The target is the sulfate transporter/antisigma-factor antagonist STAS from Planctomycetaceae, possibly one domain of the full protein.

Target sequence: MIQTSYETEVEADTIVVGFREISRFYCDGLGQELQAELEREEFARCKHILVDCEQLHYANSQFVEVLLRLSRLCEEKEGRFALCCLQDFLQQVFQVTRLESRWPVYASRDAALTELNGS

Starting antibody Fv, each chain numbered sequentially: VH: EVQLQESGPSLVKPSQTLSLTCSVTGDSITRYDWNWIRKFPGNKLEYMGYITGHGTIYYNPSLKSRISITRDTSKNQYYLQLNSVTTEDTATYYCARDNDDSAIAYWGQGTTLTVSS VL: DVLMTQTPLSLPVSLGDQASISCRSSQSLVNEFVDNLLEWYLQKPGQSPKLLIYKASNLDSGVPDRFSGSGSGTDFTLKISRVEAEDLGVYYCFQSSHVPSTFGAGTKLELK

Here is the predicted structure of the unmutated complex.
């Protein structure tokens, strides 16, 4: 059983959230925990959130709920929300759920950061 | 109200590239998903792919080696290119936009393209 | 690819008849990410397809209430309570719960 973990880092005005593998036994409250983490003073100046999925090869439906929560955080700061580096499984999930219409998805982290920080 | 109109040649020779334009008025192609669908002789429909308002592209895997969907936001147009066509690509081609429920609610008139030598 | 099987392929009717069209999918259209992304389209002669029903049972705006959709999982039905001349044409089901999205072969609703 693989548990979800994440790492955060700051790149200019963007918080980059990287997820490791998410098992089908996704823990309730991860979105709440991540929201509390990103509301800490060290992230207060950042407006944008980028979810880096390079190492995320599987996720359950609760992952979509986490993304929706992060998107709302960006809206509250008048910032932008995007993803990058979707792997095959998540590409299919995004296609059937049409999340590609809702949020920009970039092929690379560098492309995403250029667009998010270079407005 | 959004309107879509397909344009392009009505005849293409085998092995050549089919190129079609969808001109959009009444809404910006930077919003919603913009689809290509075709109807074969005999009334079979095939979903070909889309480009989102953010520029993200999906292709039907059966066409992936031959299909390209692109756009020009300044002209409010998006495009279909299909390489290496055969007579089996003879069809009426539709461009179409989804609605807020992701169903394909707005269709162009369709353009019939024949592949023949 | 998910196969969408429509029955019947041809449905002769008289005006005023009740009509029923079946659509079966080779895989369930419900999973943890999506819930019955099944649509019905009507294409009249010389016209583009027109959306009638989305998510199996929701009528699109402007579609008469004599149309109804039902079903879940793999078995879906479109019904017309009283066929009118404007209802004639080819009906298609369409699934977008699985990649690639696929159409049924169509059911031609025509006068006897």
């Amino acid at each position: 059983m693989i548990q979800t973990s994440y790492e955060t880092e700051v790149e200019a005005d963007t918080i980059v959230v990287g997820f490791r593998e998410i098992s089908r036994f996704y823990c309730d409250g991860l979105g709440q925990e991540l929201q509390a983490e990103l509301e800490r003073e060290e992230f207060a100046r950042c407006k944008h959130i980028l979810v880096d999925c390079e190492q995320l090869h599987y996720a359950n439906s609760q992952f979509v709920e986490v993304l929706l929560r992060l998107s709302r955080l960006c809206e509250e700061k008048e910032g932008r929300f995007a993803l990058c580096c979707l792997q095959d499984f998540l590409q299919q999930v995004f296609q059937v759920t049409r999340l590609e219409s809702r949020w920009p998805v970039y092929a690379s982290r560098d492309a995403a950061l250029t667009e998010l920080n270079g407005s | 109200e959004v309107q879509l109109q397909e344009s392009g040649p009505s005849l293409v020779k085998p092995s050549q590239t089919l190129s079609l334009t969808c001109s959009v008025t009444g809404d910006s192609i930077t919003r919603y998903d913009w689809n290509w669908i075709r109807k074969f002789p005999g009334n079979k429909l095939e979903y070909m792919g889309y480009i989102t308002g953010h520029g993200t592209i999906y292709y039907n895997p059966s066409l992936k080696s031959r299909i390209s969907i692109t756009r020009d936001t300044s002209k409010n147009q998006y495009y279909l290119q299909l390489n290496s066509v055969t007579t089996e690509d003879t069809a009426t081609y539709y461009c179409a936009r989804d609605n807020d429920d992701s169903a394909i609610a707005y269709w162009g008139q369709g353009t019939t393209l024949t592949v023949s030598s | 690819d998910v196969l969408m099987t429509q029955t019947p392929l041809s449905l002769p009717v008289s005006l005023g008849d009740q009509a029923s069209i079946s659509c079966r999918s080779s895989q369930s259209l419900v999973n943890e990410f999506v819930d019955n992304l099944l649509e019905w389209y009507l294409q009249k002669p010389g016209q583009s397809p027109k959306l009638l029903i989305y998510k199996a049972s929701n009528l699109d705006s402007g579609v008469p209430d004599r149309f109804s959709g039902s079903g879940s999982g793999t078995d879906f039905t479109l019904k017309i309570s009283r066929v009118e001349a404007e209802d004639l044409g080819v009906y298609y089901c369409f699934q977008s719960s699985h990649v690639p999205s696929t159409f049924g072969a169509g059911t031609k609703l025509e006068l006897k």

All structures and binding changes here come from computer predictions, not laboratory measurements.

The first mutant combines light Val34→Ala in CDR-L1 with light Ser96→Tyr in CDR-L3, and computed binding goes down sharply. In the baseline, the starting design, light Val34 rests against target Val96, which light Ser96 just grazes. The mutant has no reliable pose. Alanine may leave a gap, or tyrosine may crowd the site.

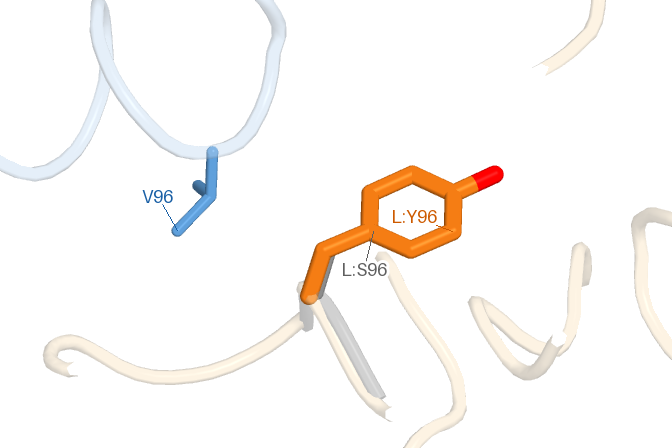
Light Ser96→Tyr overlaid on the baseline pose near target Val96, with the old side chain gray, the new one orange and the target blue. The close-ups each come from a single predicted structure, whose polar contacts are dashed; only those that persist from model to model count as bonds in the text.

Light Glu32→Leu with light Ser96→Pro gives a much poorer predicted binder, which cannot be placed confidently. Light Glu32, in CDR-L1, lies against target Asn60 and hydrogen-bonds to target Ser61, including its backbone. Leucine's side chain cannot make such bonds, and proline could distort CDR-L3.

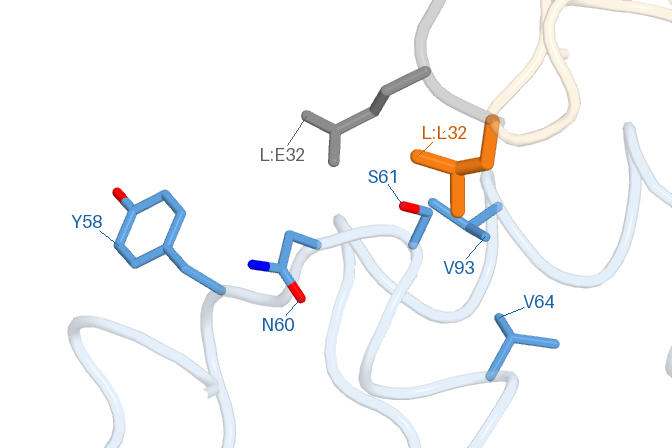
Light Glu32→Leu among target Tyr58, Asn60, Ser61, Val64 and Val93.

Heavy Asp33→Tyr in CDR-H1 and heavy Thr52→Ser in CDR-H2 are predicted to destabilize the complex severely. Heavy Asp33 forms a salt bridge with target Arg98 and a hydrogen bond with target Ser101, while heavy Thr52 contacts target Glu100 and Ser101. No dependable pose remains to show whether the rigid ring or the missing methyl group is responsible.

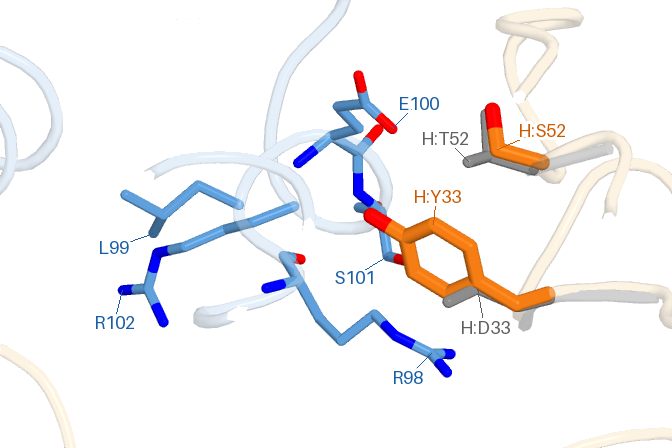
Heavy Asp33→Tyr and Thr52→Ser overlaid on the baseline pose near target Arg98, Glu100 and Ser101.

With heavy Thr56→Arg in CDR-H2 and light Phe33→Gln in CDR-L1, computed binding falls steeply. Heavy Thr56 touches target Glu100, and light Phe33 nestles among target Asn60, Ser61, Val64, Phe89 and Val93. Polar glutamine probably suits that partly hydrophobic patch poorly. Arginine could in principle pair with target Glu100, but the pose is too uncertain to tell.

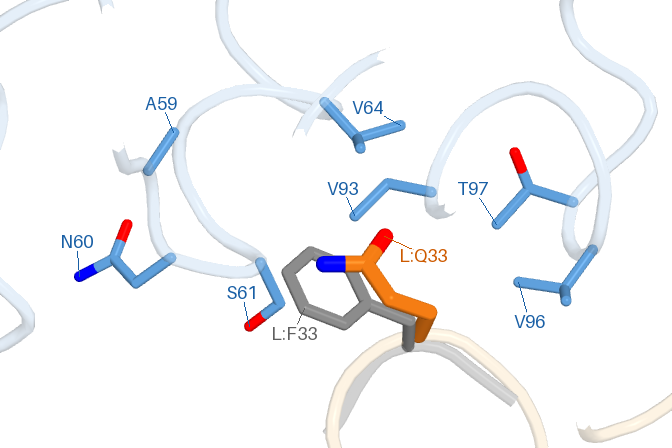
Light Phe33→Gln overlaid on the baseline pose beside target Asn60, Ser61, Val64 and Val93.

Pairing light Val34→Tyr with light Val99→Ala in CDR-L3 makes a far poorer predicted binder with no settled pose. The valines contact target Val96 and Gln95, respectively. Both a smaller and a larger residue at light 34 have now accompanied a loss, which suggests a snug fit, although neither is tested alone.

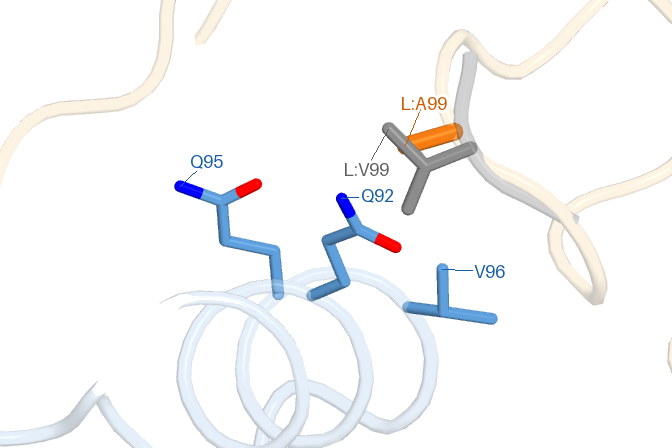
Light Val99→Ala near target Gln92, Gln95 and Val96.

Heavy His54→Phe in CDR-H2 and heavy Asp100→Glu in CDR-H3 are predicted to stabilize the complex. The histidine hydrogen-bonds to the backbone of target Ser101 and contacts target Ser101, Trp103 and Pro104. Phenylalanine gives up the bond but keeps those neighbors and adds target Arg102, plausibly because a nonpolar ring suits a surface containing tryptophan and proline. Neither residue at heavy 100 makes lasting target contact, but nearby heavy Asp98 gains a salt bridge to target Arg98, so either mutation could contribute. Both enter the baseline.

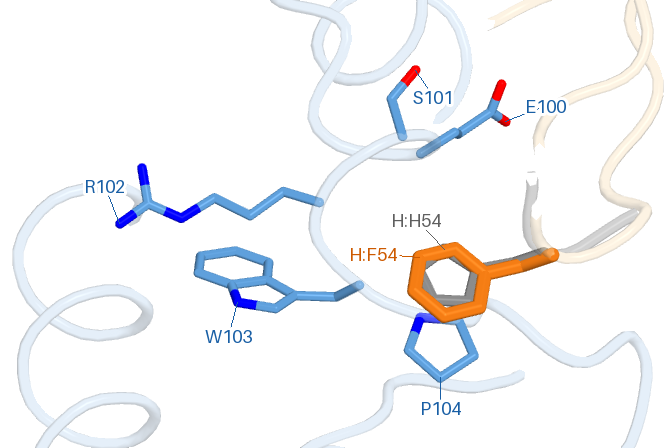
Heavy His54→Phe beside target Ser101, Arg102, Trp103 and Pro104.

Computed binding goes down for heavy Asn35→Phe in CDR-H1 with light Val99→Thr. Heavy Asn35 has no consistent target contact, and phenylalanine only brushes target Arg98. Light Val99 contacts target Gln92 and Gln95, whereas threonine keeps only Gln95. Around target Glu100, heavy Tyr50 and Tyr58 gain contact, heavy Thr56 loses it, and heavy Asp33 comes close enough to repel it. Heavy Thr52 also leaves target Ser101, suggesting a less favorable fit overall.

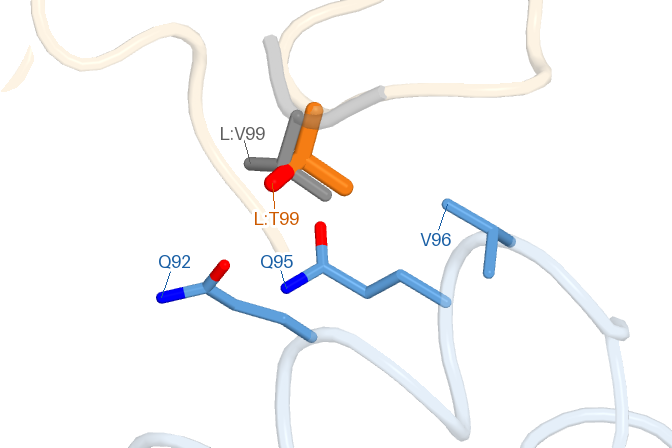
Light Val99→Thr near target Gln92, Gln95 and Val96.

Heavy Tyr58→Thr in CDR-H2 plus light Phe33→Thr is predicted to destabilize the complex greatly, leaving its arrangement uncertain. Two aromatic rings go at once, one lying against target Gln95 and the other against target Val64, Phe89 and Val93. Threonine is probably too short to cover either surface as well.

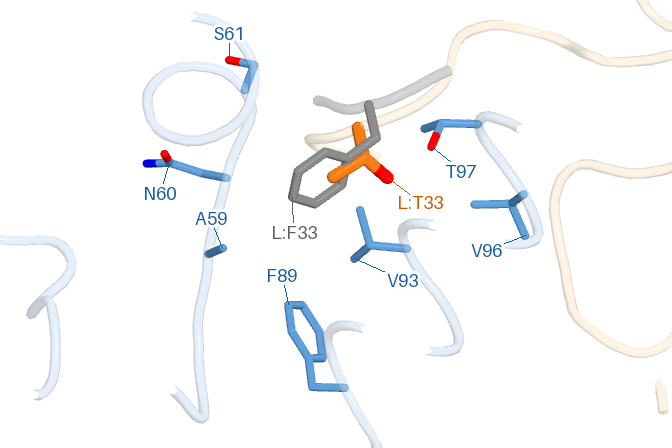
Light Phe33→Thr among target Asn60, Ser61, Phe89 and Val93.

The mutant carrying light Phe33→Gln and light Ser96→His is a much poorer predicted binder, without a trustworthy pose. Glutamine again replaces the ring at the hydrophobic patch, and histidine adds bulk where serine skims target Val96. Two losses with different partners cast suspicion on the glutamine without proving it responsible.

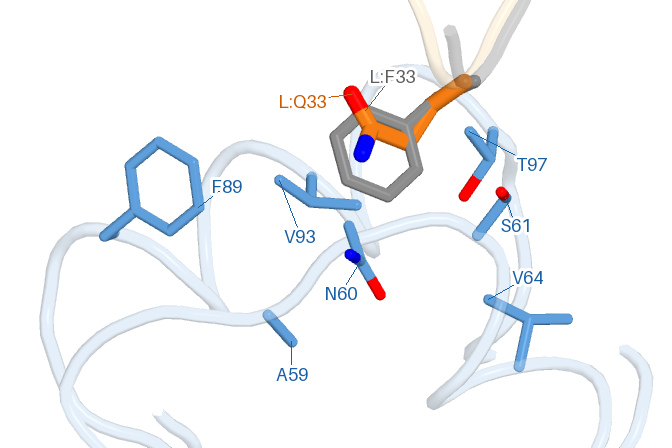
Light Phe33→Gln beside target Ser61, Val64, Phe89 and Val93.

When heavy Phe54→Val joins light Glu32→Tyr, computed binding drops heavily and no clear pose emerges. Valine is hydrophobic but probably cannot span target Ser101 through Pro104 as phenylalanine does. Tyrosine, meanwhile, is unlikely to reproduce the glutamate's hydrogen bonds to target Ser61.

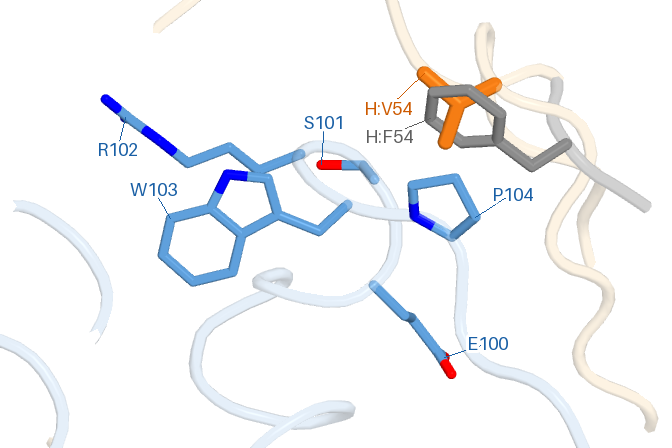
Heavy Phe54→Val near target Ser101, Arg102, Trp103 and Pro104.

Heavy Thr56→Pro and heavy Tyr58→Gln together are predicted to destabilize the complex strongly. The original residues contact target Glu100 and Gln95, respectively, and the mutant's contacts cannot be read reliably. Proline may strain CDR-H2, while glutamine lacks tyrosine's broad, flat face.

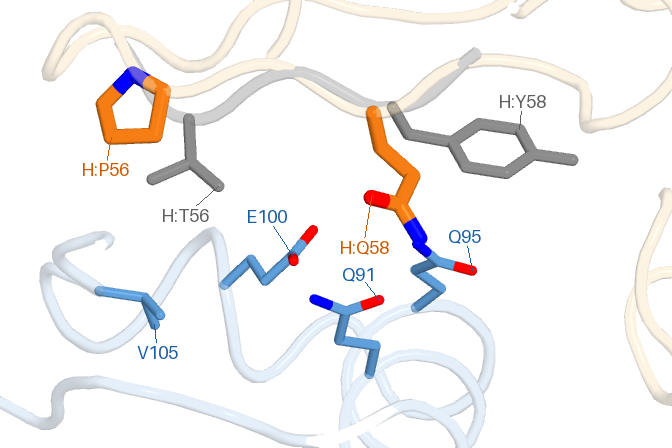
Heavy Thr56→Pro and Tyr58→Gln overlaid on the baseline pose near target Gln95 and Glu100.

Heavy Arg31→Ser with heavy Asp33→Arg, both in CDR-H1, yields a better predicted binder. Heavy 31 has no persistent target contact before or after. Heavy 33 trades its salt bridge to target Arg98 and hydrogen bond to target Ser101 for a hydrogen bond to the backbone of target Gln95, and it lies against target Arg98 despite their like charges. Heavy Tyr50 also gains packing against target Glu100. Arginine's reach may help, and heavy Asp98 may offset the repulsion, but the two mutations cannot be separated. This becomes the baseline.

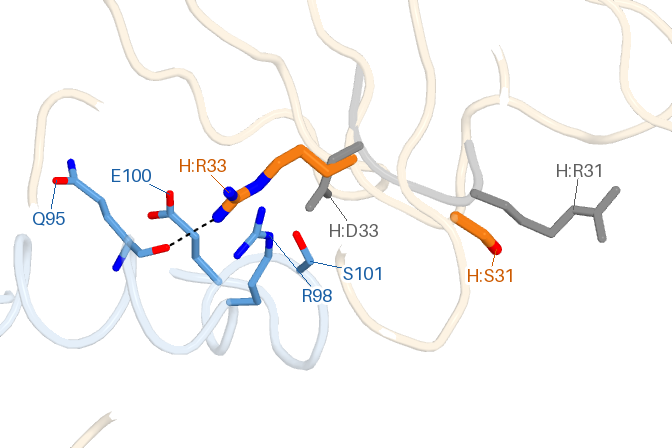
Heavy Asp33→Arg and Arg31→Ser near target Gln95, Arg98, Glu100 and Ser101.

For heavy Arg33→Glu with heavy Phe54→Gln, computed binding goes far down and the pose becomes unreliable. Glutamate cannot donate arginine's hydrogen bond to the target Gln95 backbone, and glutamine removes the ring beside target Trp103 and Pro104. Negative charge at heavy 33 is an incomplete explanation, since aspartate there supports a pose in earlier baselines.

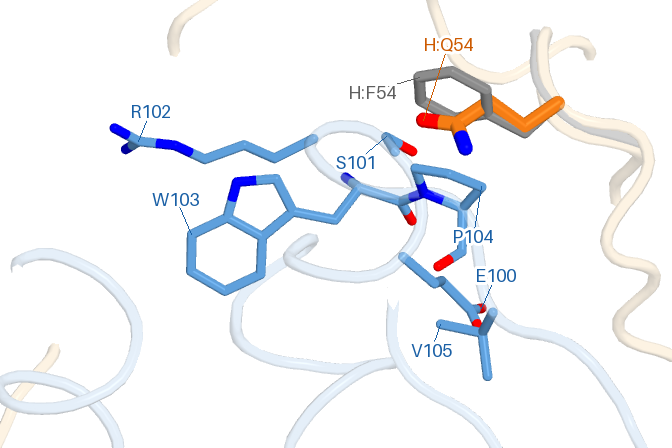
Heavy Phe54→Gln overlaid on the baseline pose beside target Ser101, Arg102, Trp103 and Pro104.

Heavy Tyr32→Glu in CDR-H1 and light Phe33→Gly are predicted to destabilize the complex. Heavy 32 grazes target Ser101 either way. Glycine abandons the phenylalanine's patch and only skims target Thr97, while neighboring light Glu32 loses its contact with target Asn60 and its hydrogen bonds to target Ser61. The ring may therefore help position its neighbor. The contacts do not explain why this mutant suffers less than those with glutamine or threonine here.

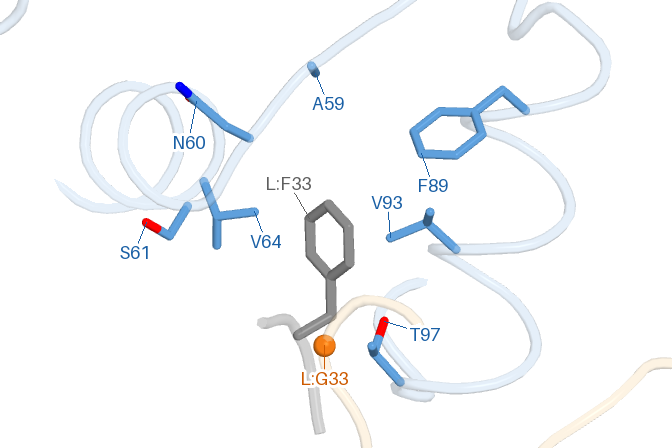
Light Phe33→Gly near target Asn60, Ser61, Val64, Phe89, Val93 and Thr97.

Combining heavy Tyr58→Asn with light Val34→Met produces a far poorer predicted binder that has no convincing pose. The tyrosine's ring no longer covers target Gln95. Light Val34 sits against target Val96 and Thr97 in this baseline, where the longer methionine may not fit.

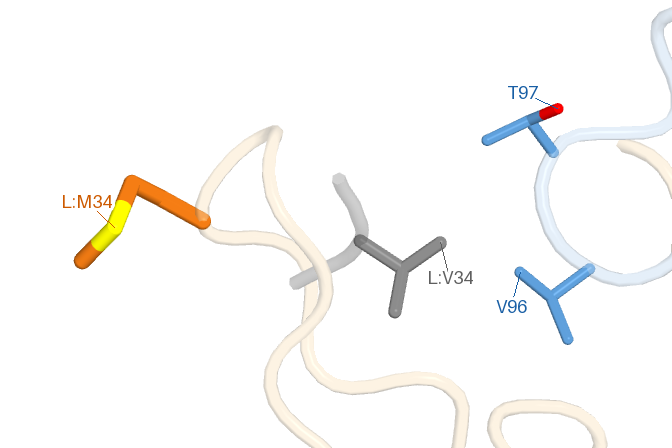
Light Val34→Met overlaid on the baseline pose beside target Val96 and Thr97.

Computed binding declines with heavy Thr52→Glu and heavy Tyr58→Asn. Glutamate loses threonine's contact with target Ser101 and stays beside target Glu100, a potentially repulsive neighbor. Asparagine keeps contact with target Gln95 and hydrogen-bonds to both it and target Glu100. Heavy Arg33 gains a salt bridge to target Glu100 and light Val99 reaches target Gln92, yet these additions do not compensate. Because asparagine allows a pose here, light Met34 likely contributes to the previous mutant's larger loss.

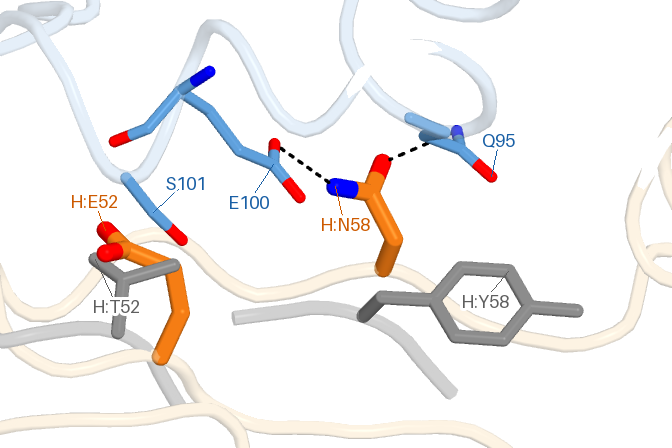
Heavy Thr52→Glu and Tyr58→Asn near target Gln95, Glu100 and Ser101.

Heavy Tyr32→Gly with heavy Asn99→Asp in CDR-H3 is a better predicted binder. Heavy 32 still only brushes target Ser101, and heavy 99 makes no regular target contact in either form. Heavy Tyr50 loses its packing against target Glu100, and light Val34 loses target Thr97. These contacts do not account for the gain, which might come from loop shape or overall charge. Both mutations are kept.

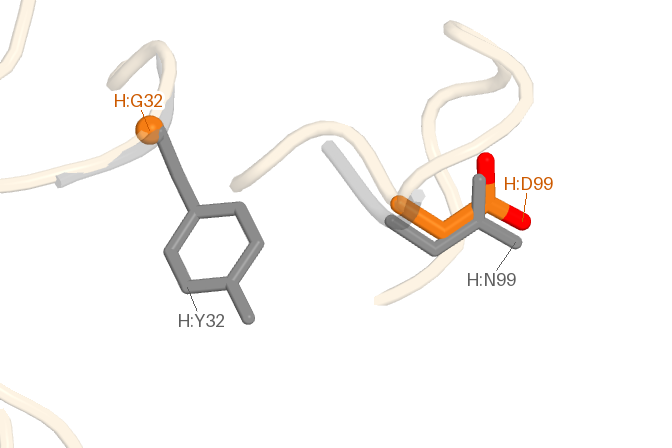
Heavy Tyr32→Gly and Asn99→Asp, with no target residue close enough to be drawn.

This last baseline is the best design overall, a far better predicted binder than the start, with a confidently modelled interface. It carries heavy Arg31→Ser, Tyr32→Gly, Asp33→Arg, His54→Phe, Asn99→Asp and Asp100→Glu, and its light chain is unchanged.

Final design: VH: EVQLQESGPSLVKPSQTLSLTCSVTGDSITSGRWNWIRKFPGNKLEYMGYITGFGTIYYNPSLKSRISITRDTSKNQYYLQLNSVTTEDTATYYCARDDEDSAIAYWGQGTTLTVSS VL: DVLMTQTPLSLPVSLGDQASISCRSSQSLVNEFVDNLLEWYLQKPGQSPKLLIYKASNLDSGVPDRFSGSGSGTDFTLKISRVEAEDLGVYYCFQSSHVPSTFGAGTKLELK

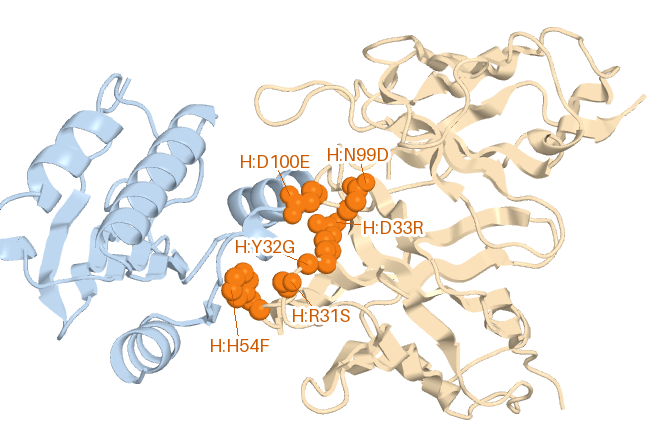
The final complex, with the target pale blue, the antibody pale orange and side chains that differ from the start as orange spheres.

Against this target, the predictions favor aromatic rings at two sites: light Phe33 against target Val64, Phe89 and Val93, and heavy Phe54 along the target's Ser101 to Pro104 stretch. Between them, target Arg98 takes a salt bridge from heavy Asp98 and hydrogen bonds from light Ser96 and the heavy Ser102 backbone, while long heavy Arg33 reaches the target Gln95 backbone. Polar partners also matter, with light Glu32 bonding to target Tyr58 and the target Ser61 backbone, and heavy Tyr50 to target Glu100. Compact side chains complete the fit, with heavy Thr52 and Thr56 at target Glu100, light Val34 at target Val96, and light Val99 joining the heavy Tyr58 ring at target Gln95.

The predictions disfavor small or polar replacements for the rings at light 33, heavy 54 and heavy 58, resizing light Val34, and replacing light Glu32 or Ser96 with bulky or nonpolar residues. They also count against proline at heavy 56 and an acid at heavy 52. Since every mutant carries two mutations, each single-position preference remains an inference.